Researcher: The target is a putative quinol monooxygenase from Acidocella sp.: MAQSEQIHVFAILIAQPGKEQILRDALLAMIEPTKKEPGCISYMIHQDQKNPAAFYFFEIYKDQAATDFHMGSPYLAALVDEVGPILTAPPVIAQTKLIGGS

The starting nanobody, numbered sequentially, is: QVQLVESGGGLVQAGGSLRLSCAASGSISRINVMGWYRQAPGKQRELVAAINIHGVTYYADSVKGRFTISRDNAKNTVYLQMNSLKPGDTAVYYCNLKNLRGLVADDYWGQGTQVTVSS

Predicted complex (target, then binder):
């Protein structure tokens, strides 16, 4: 598959004080169903070393259709329902194209 | 605005079946999820089942194998076939539509339909 078709998704979610473990567990549960998606190339979740409430996603999908498939999944909708009330602010999310690197 | 009209609730004996339906109209995005939540008295509302435009489903563990969600995209209508009903399934069932935009959803709710399962 051509790298120029790939969509790289970055997201940031930050838990309210005392909700860090709840958020962490909910986010990790996304990995199994997402990796089964036919167009998901990579799905990585990171925790900030200085701020354990902050979680960062780096996701790679083969094209826009695969990205839309993930964004419309019922398990993502369930996640949004579950974690929305325990975040400090709405998630930051960006769908991007790679424009350079080594 | 999205409007949701539910039907199909009622009273049924344990072990029986009911089929709920919900027709959606209005400003429905291309990336959306429809589903059913339920709320028993004194309990929090819980997700029962959900389905997207591609037919991908999600079920709560308590209903797996007994309930089936399906969707007619042309009619923007979702159905919940509820089999092998138990008294613990008694609740108000709410149709839900989420217009998804990244990790944010605009939620729309039906008025609810009562399902009562007698022993």

Modeller: All structures here are computed, not measured, as is every gain, loss or preservation of binding.

Researcher: How is binding affected by the binder replacements Val33Ala and Lys98Leu?

Modeller: Very negatively, in the prediction, with no reliable pose. Val33 in CDR1 rests on target Pro74 and Ala77, and Lys98 in CDR3 forms a salt bridge with target Asp81. Alanine offers less surface and leucine no charge, so either could hurt. The starting design remains the incumbent.

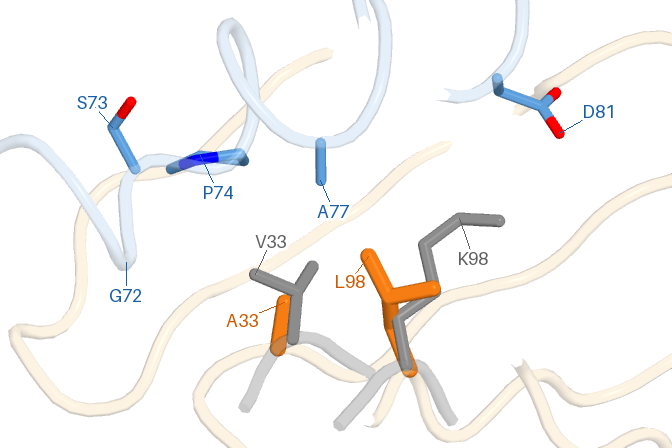
Val33Ala and Lys98Leu overlaid on the incumbent's pose near Pro74, Ala77 and Asp81, with old side chains gray, new ones orange and target residues blue. Here and below, any dashes link polar atoms that lie close in one sampled model; a bond that most other predictions lack is treated as absent in the text.

Researcher: If we make Asn52Leu and Lys98His, do we lose affinity?

Modeller: Yes, predicted affinity falls sharply, and the pose is uncertain. Asn52 in CDR2 hydrogen-bonds to the target's Gly72 backbone, which leucine's side chain cannot do. Histidine, shorter and mostly neutral, is probably a poor partner for target Asp81.

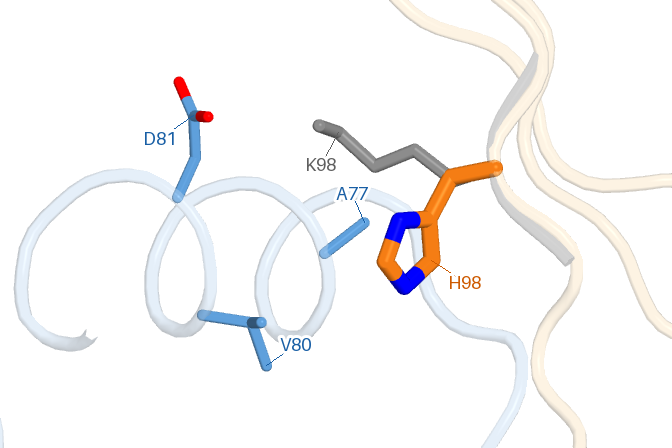
Lys98His overlaid on the incumbent's pose, beside target Ala77, Val80 and Asp81.

Researcher: Do Ile31Val and Leu103Pro improve binding, or are they a liability?

Modeller: They're a predicted liability, leaving no dependable pose. Ile31 in CDR1 touches target Asp68, while Leu103 in CDR3 lies against target Leu76, Pro91 and Ile93. Valine has less reach, and proline may distort the loop.

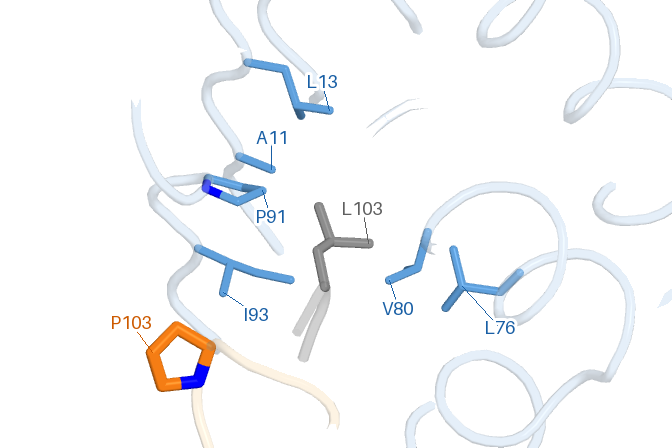
Leu103Pro overlaid on the incumbent's pose, near target Leu76, Pro91 and Ile93.

Researcher: Asn52Trp with Leu100Lys: good idea or bad idea for binding?

Modeller: Bad idea, by the prediction; binding drops steeply and the placement is unclear. Tryptophan may crowd target Gly72 and Pro74, and lysine puts a charge where CDR3's Leu100 covers target Gly72 and Ala77.

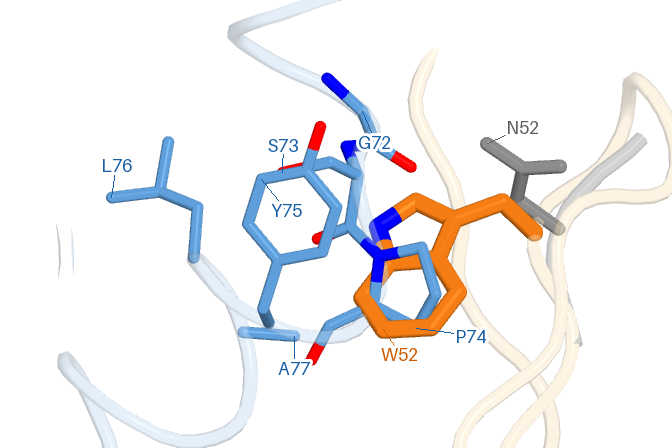
Asn52Trp overlaid on the incumbent's pose, near target Gly72, Ser73 and Pro74.

Researcher: What do Asn52Gly and Leu103Thr do to binding?

Modeller: Predicted binding suffers badly, with no trustworthy pose. Glycine gives up the hydrogen bond and may loosen CDR2, while threonine brings a hydroxyl to the target's nonpolar patch around Ile93.

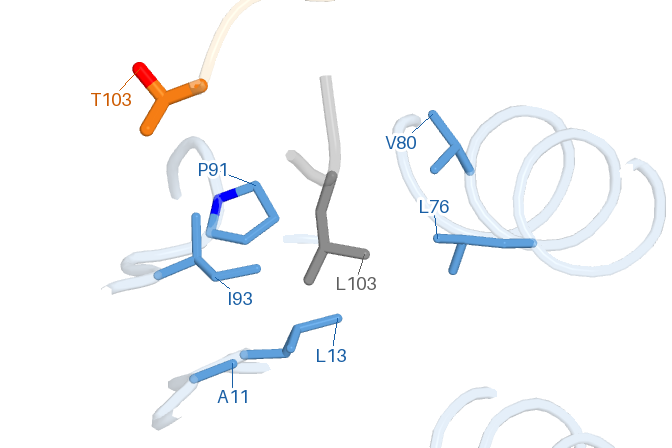
Leu103Thr overlaid on the incumbent's pose, near target Leu76, Pro91 and Ile93.

Researcher: If we make Ile31Val and Val56Tyr, does affinity fall?

Modeller: Yes, by a wide predicted margin, and the pose is unresolved. Val56 in CDR2 fits against target Phe69 and Pro74, where tyrosine may be too large. Both candidates containing Ile31Val lose ground, though, so it could share the blame.

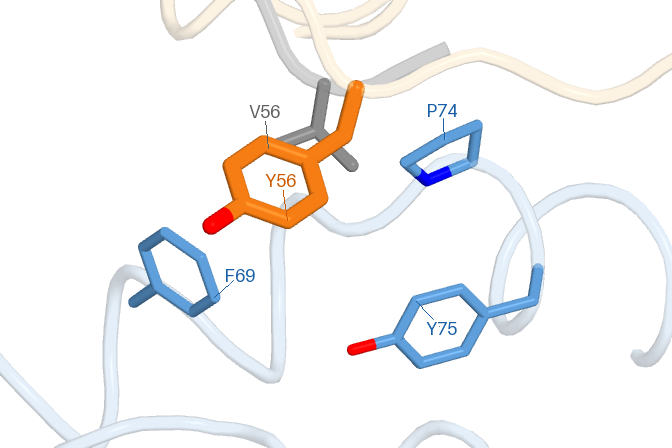
Val56Tyr beside target Phe69, Pro74 and Tyr75.

Researcher: Are Asn52Gln and Lys98Val an improvement or a liability?

Modeller: A severe predicted liability, without a settled pose. Glutamine's extra carbon may misplace the amide that meets target Gly72, and valine cannot pair with target Asp81.

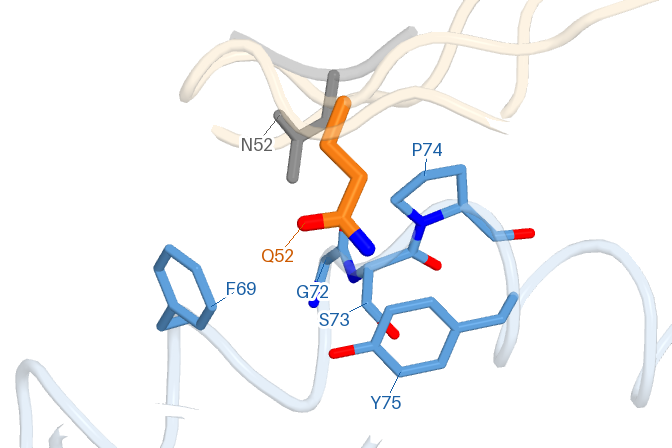
Asn52Gln overlaid on the incumbent's pose, near target Gly72, Ser73 and Pro74.

Researcher: Ala50Gln with His54Tyr: good or bad for binding?

Modeller: Bad; modelled binding drops heavily, and no pose is convincing. In CDR2, Ala50 only grazes target Pro74 and His54 leans on target Phe69. Both replacements add bulk, possibly more than fits.

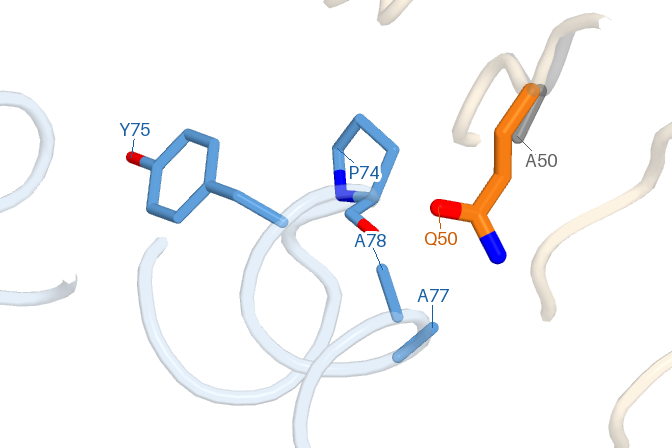
Ala50Gln overlaid on the incumbent's pose, near target Pro74, Tyr75 and Ala78.

Researcher: How is binding affected by Lys98Arg and Gly102Leu?

Modeller: Negatively, in the prediction, with the pose in doubt. Arginine keeps the charge facing target Asp81 but changes its shape. Gly102 just brushes target Met71, and leucine there may restrict the turn of CDR3.

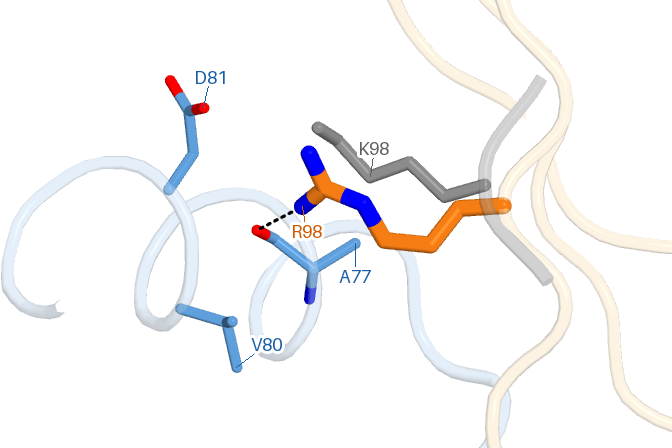
Lys98Arg beside target Ala77, Val80 and Asp81.

Researcher: If we make Tyr58Lys and Ala105Val, do we lose affinity?

Modeller: No, predicted affinity is kept. Tyr58 in CDR2 touches target Pro74, Tyr75 and Ala78; lysine loses only Tyr75, presumably packing through its long carbon chain. Binder position 105 makes no lasting contact either way, while Leu103 slips off target Leu76 and Pro91. The incumbent stays.

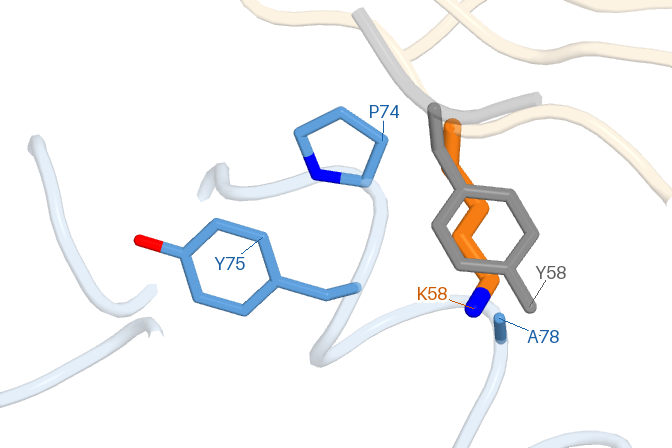
Tyr58Lys beside target Pro74, Tyr75 and Ala78.

Researcher: Do Tyr58Phe and Leu103Ala help binding, or hinder it?

Modeller: Neither; they're predicted to be neutral. Phenylalanine keeps tyrosine's contacts, suggesting the hydroxyl is dispensable, and binder Val56 gains target Tyr75. Ala103 retains only target Ile93, so leucine may contribute little, and lost bulk alone seems not to explain the proline and threonine candidates.

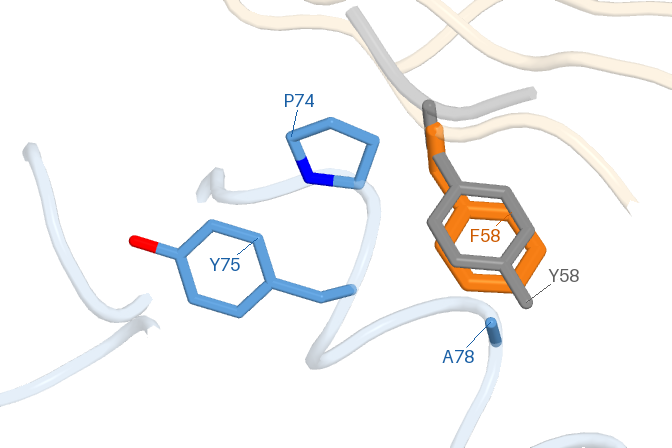
Tyr58Phe beside target Pro74, Tyr75 and Ala78.

Researcher: Leu100Phe with Leu103Met: good idea or bad?

Modeller: Neither, really. Predicted binding holds steady. Phe100 trades target Gly72 and Ala77 for Met71. Met103 keeps target Ile93 and exchanges Leu76 and Pro91 for Met71, while binder Val33 picks up target Gly72. One set of nonpolar contacts seems to stand in for another.

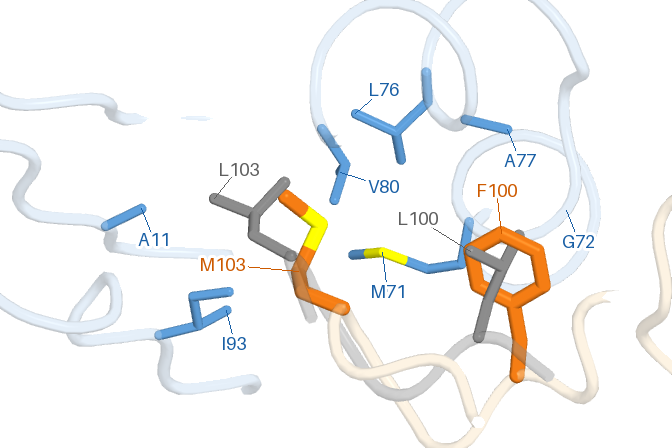
Leu100Phe and Leu103Met near target Met71, Gly72, Ala77 and Ile93.

Researcher: How is binding affected by Val33Leu and Tyr58Lys?

Modeller: It isn't, really, in the prediction. Leu33 keeps target Pro74 but loses Ala77, and Lys58 again holds target Pro74 and Ala78 without Tyr75. Both positions appear to have some latitude. The starting design is still the incumbent.

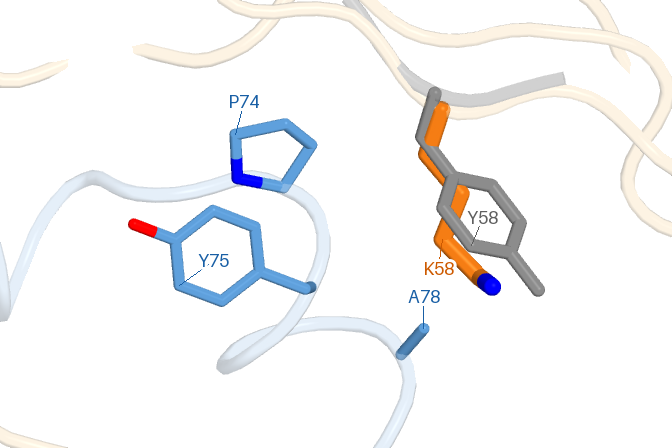
Tyr58Lys beside target Pro74, Tyr75 and Ala78.

Researcher: If we make Asn52Ser and Leu100Asn, do we lose affinity?

Modeller: No, we're predicted to gain it, and this becomes the incumbent. Ser52 gives up the hydrogen bond to target Gly72 and only skims Gly72, Ser73 and Pro74, so that bond looks dispensable. Asn100 exchanges leucine's packing for a hydrogen bond to the target's Met71 backbone. Binder Val33 gains target Gly72, and Val56 gains target Tyr75. Serine may let the surfaces settle closer without glycine's floppiness, though its effect isn't isolated.

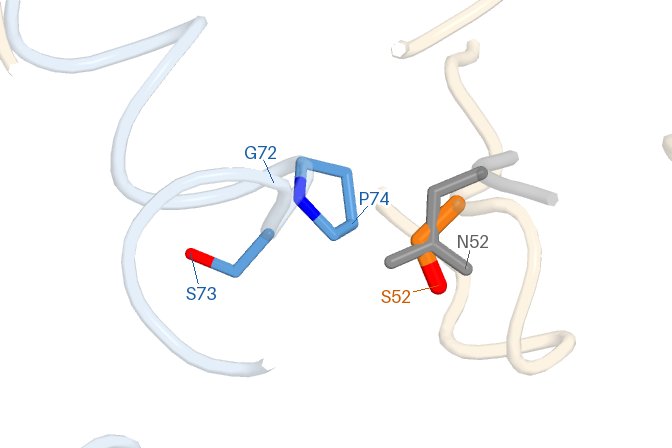
Asn52Ser beside target Gly72, Ser73 and Pro74.

Researcher: Do Arg30Pro and Lys98Arg improve binding, or are they a liability?

Modeller: They're a major predicted liability, with no credible pose. In the incumbent, Arg30 of CDR1 forms a salt bridge with target Asp68; proline removes that charge and constrains the backbone. Arginine may also fit target Asp81 less well than lysine, but it never appears alone.

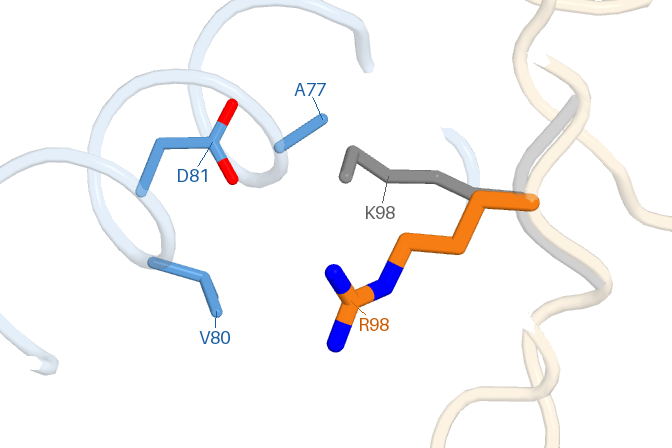
Lys98Arg overlaid on the incumbent's pose, beside target Ala77, Val80 and Asp81.

Researcher: Leu103Trp with Asp107Asn: good idea or bad idea for binding?

Modeller: Good idea; predicted affinity rises, and both carry forward into a new incumbent. Leu103 by now touches only target Pro91 and Ile93. Tryptophan keeps those and adds Leu13, Leu76, Leu79, Val80 and Val83, apparently filling a hydrophobic pocket between helix and strand. Binder position 107 has no stable contact before or after, though Asp107 sits near target Asp81 in the starting design, so removing its charge might help. The gain comes despite binder Arg30 losing its salt bridge.

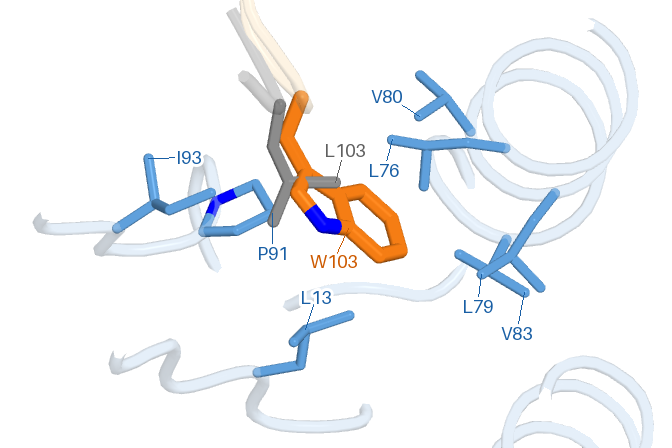
Leu103Trp among target Leu13, Leu76, Leu79, Val80, Val83, Pro91 and Ile93.

Researcher: How is binding affected by Ser29Gly and Asn100Leu?

Modeller: Positively, in the prediction, so this takes over as incumbent. Asn100 now scarcely reaches target Met71, and the restored leucine covers target Gly72 and Ala77. Position 29 in CDR1 has no persistent contact, so any effect of glycine is probably indirect. The binder's Arg30 regains target Asp68, Val33 gains Ala77, and Trp103 swaps Val80 for Leu27. Its Tyr37 and Val56 lose packing against target Asp81 and Tyr75, respectively.

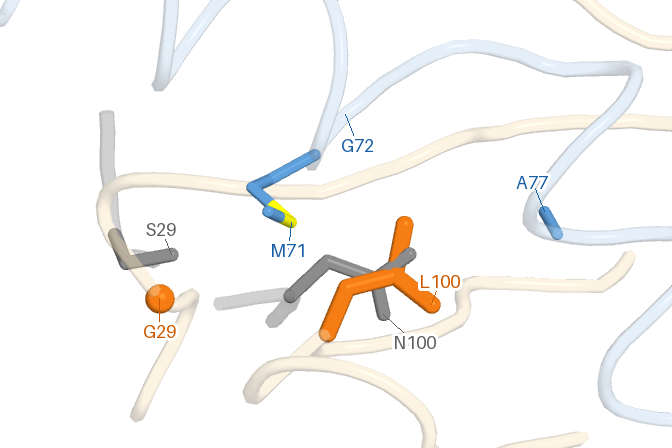
Asn100Leu and Ser29Gly, shown with target Met71, Gly72 and Ala77.

Researcher: Which design comes out best overall?

Modeller: That last candidate, carrying Ser29Gly, Asn52Ser, Leu103Trp and Asp107Asn. It has a confidently modelled interface and is predicted to bind far better than the start: QVQLVESGGGLVQAGGSLRLSCAASGSIGRINVMGWYRQAPGKQRELVAAISIHGVTYYADSVKGRFTISRDNAKNTVYLQMNSLKPGDTAVYYCNLKNLRGWVADNYWGQGTQVTVSS

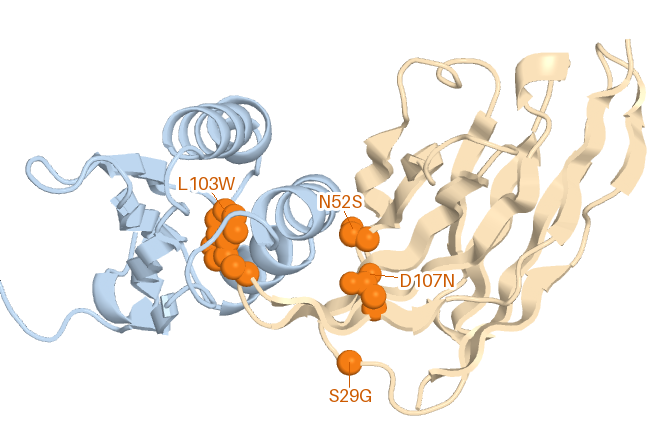
The final complex, target pale blue and binder pale orange, with side chains that differ from the start as orange spheres.

Researcher: What does this target want from a binder?

Modeller: The predictions favor a large aromatic side chain at binder position 103, with tryptophan reaching target Leu13, Leu27, Phe57, Leu76, Leu79, Val83, Pro91 and Ile93. They favor lysine at 98, with framework Tyr37 as a hydrogen-bond partner, for target Asp81, and Arg30 with Ile31 near target Asp68.

The target surface from Phe69 to Ala78 appears to suit close packing by the binder's Val33, Leu47, His54, Val56 and Leu100, with a small serine at 52. Position 58 is more forgiving, accepting phenylalanine or lysine.

The predictions argue against replacing Lys98, enlarging positions 50, 52, 54 or 56, shortening Ile31, putting glycine at 52 or lysine at 100, and placing proline at 30 or 103. Every replacement comes paired with another, so each of these preferences is an inference.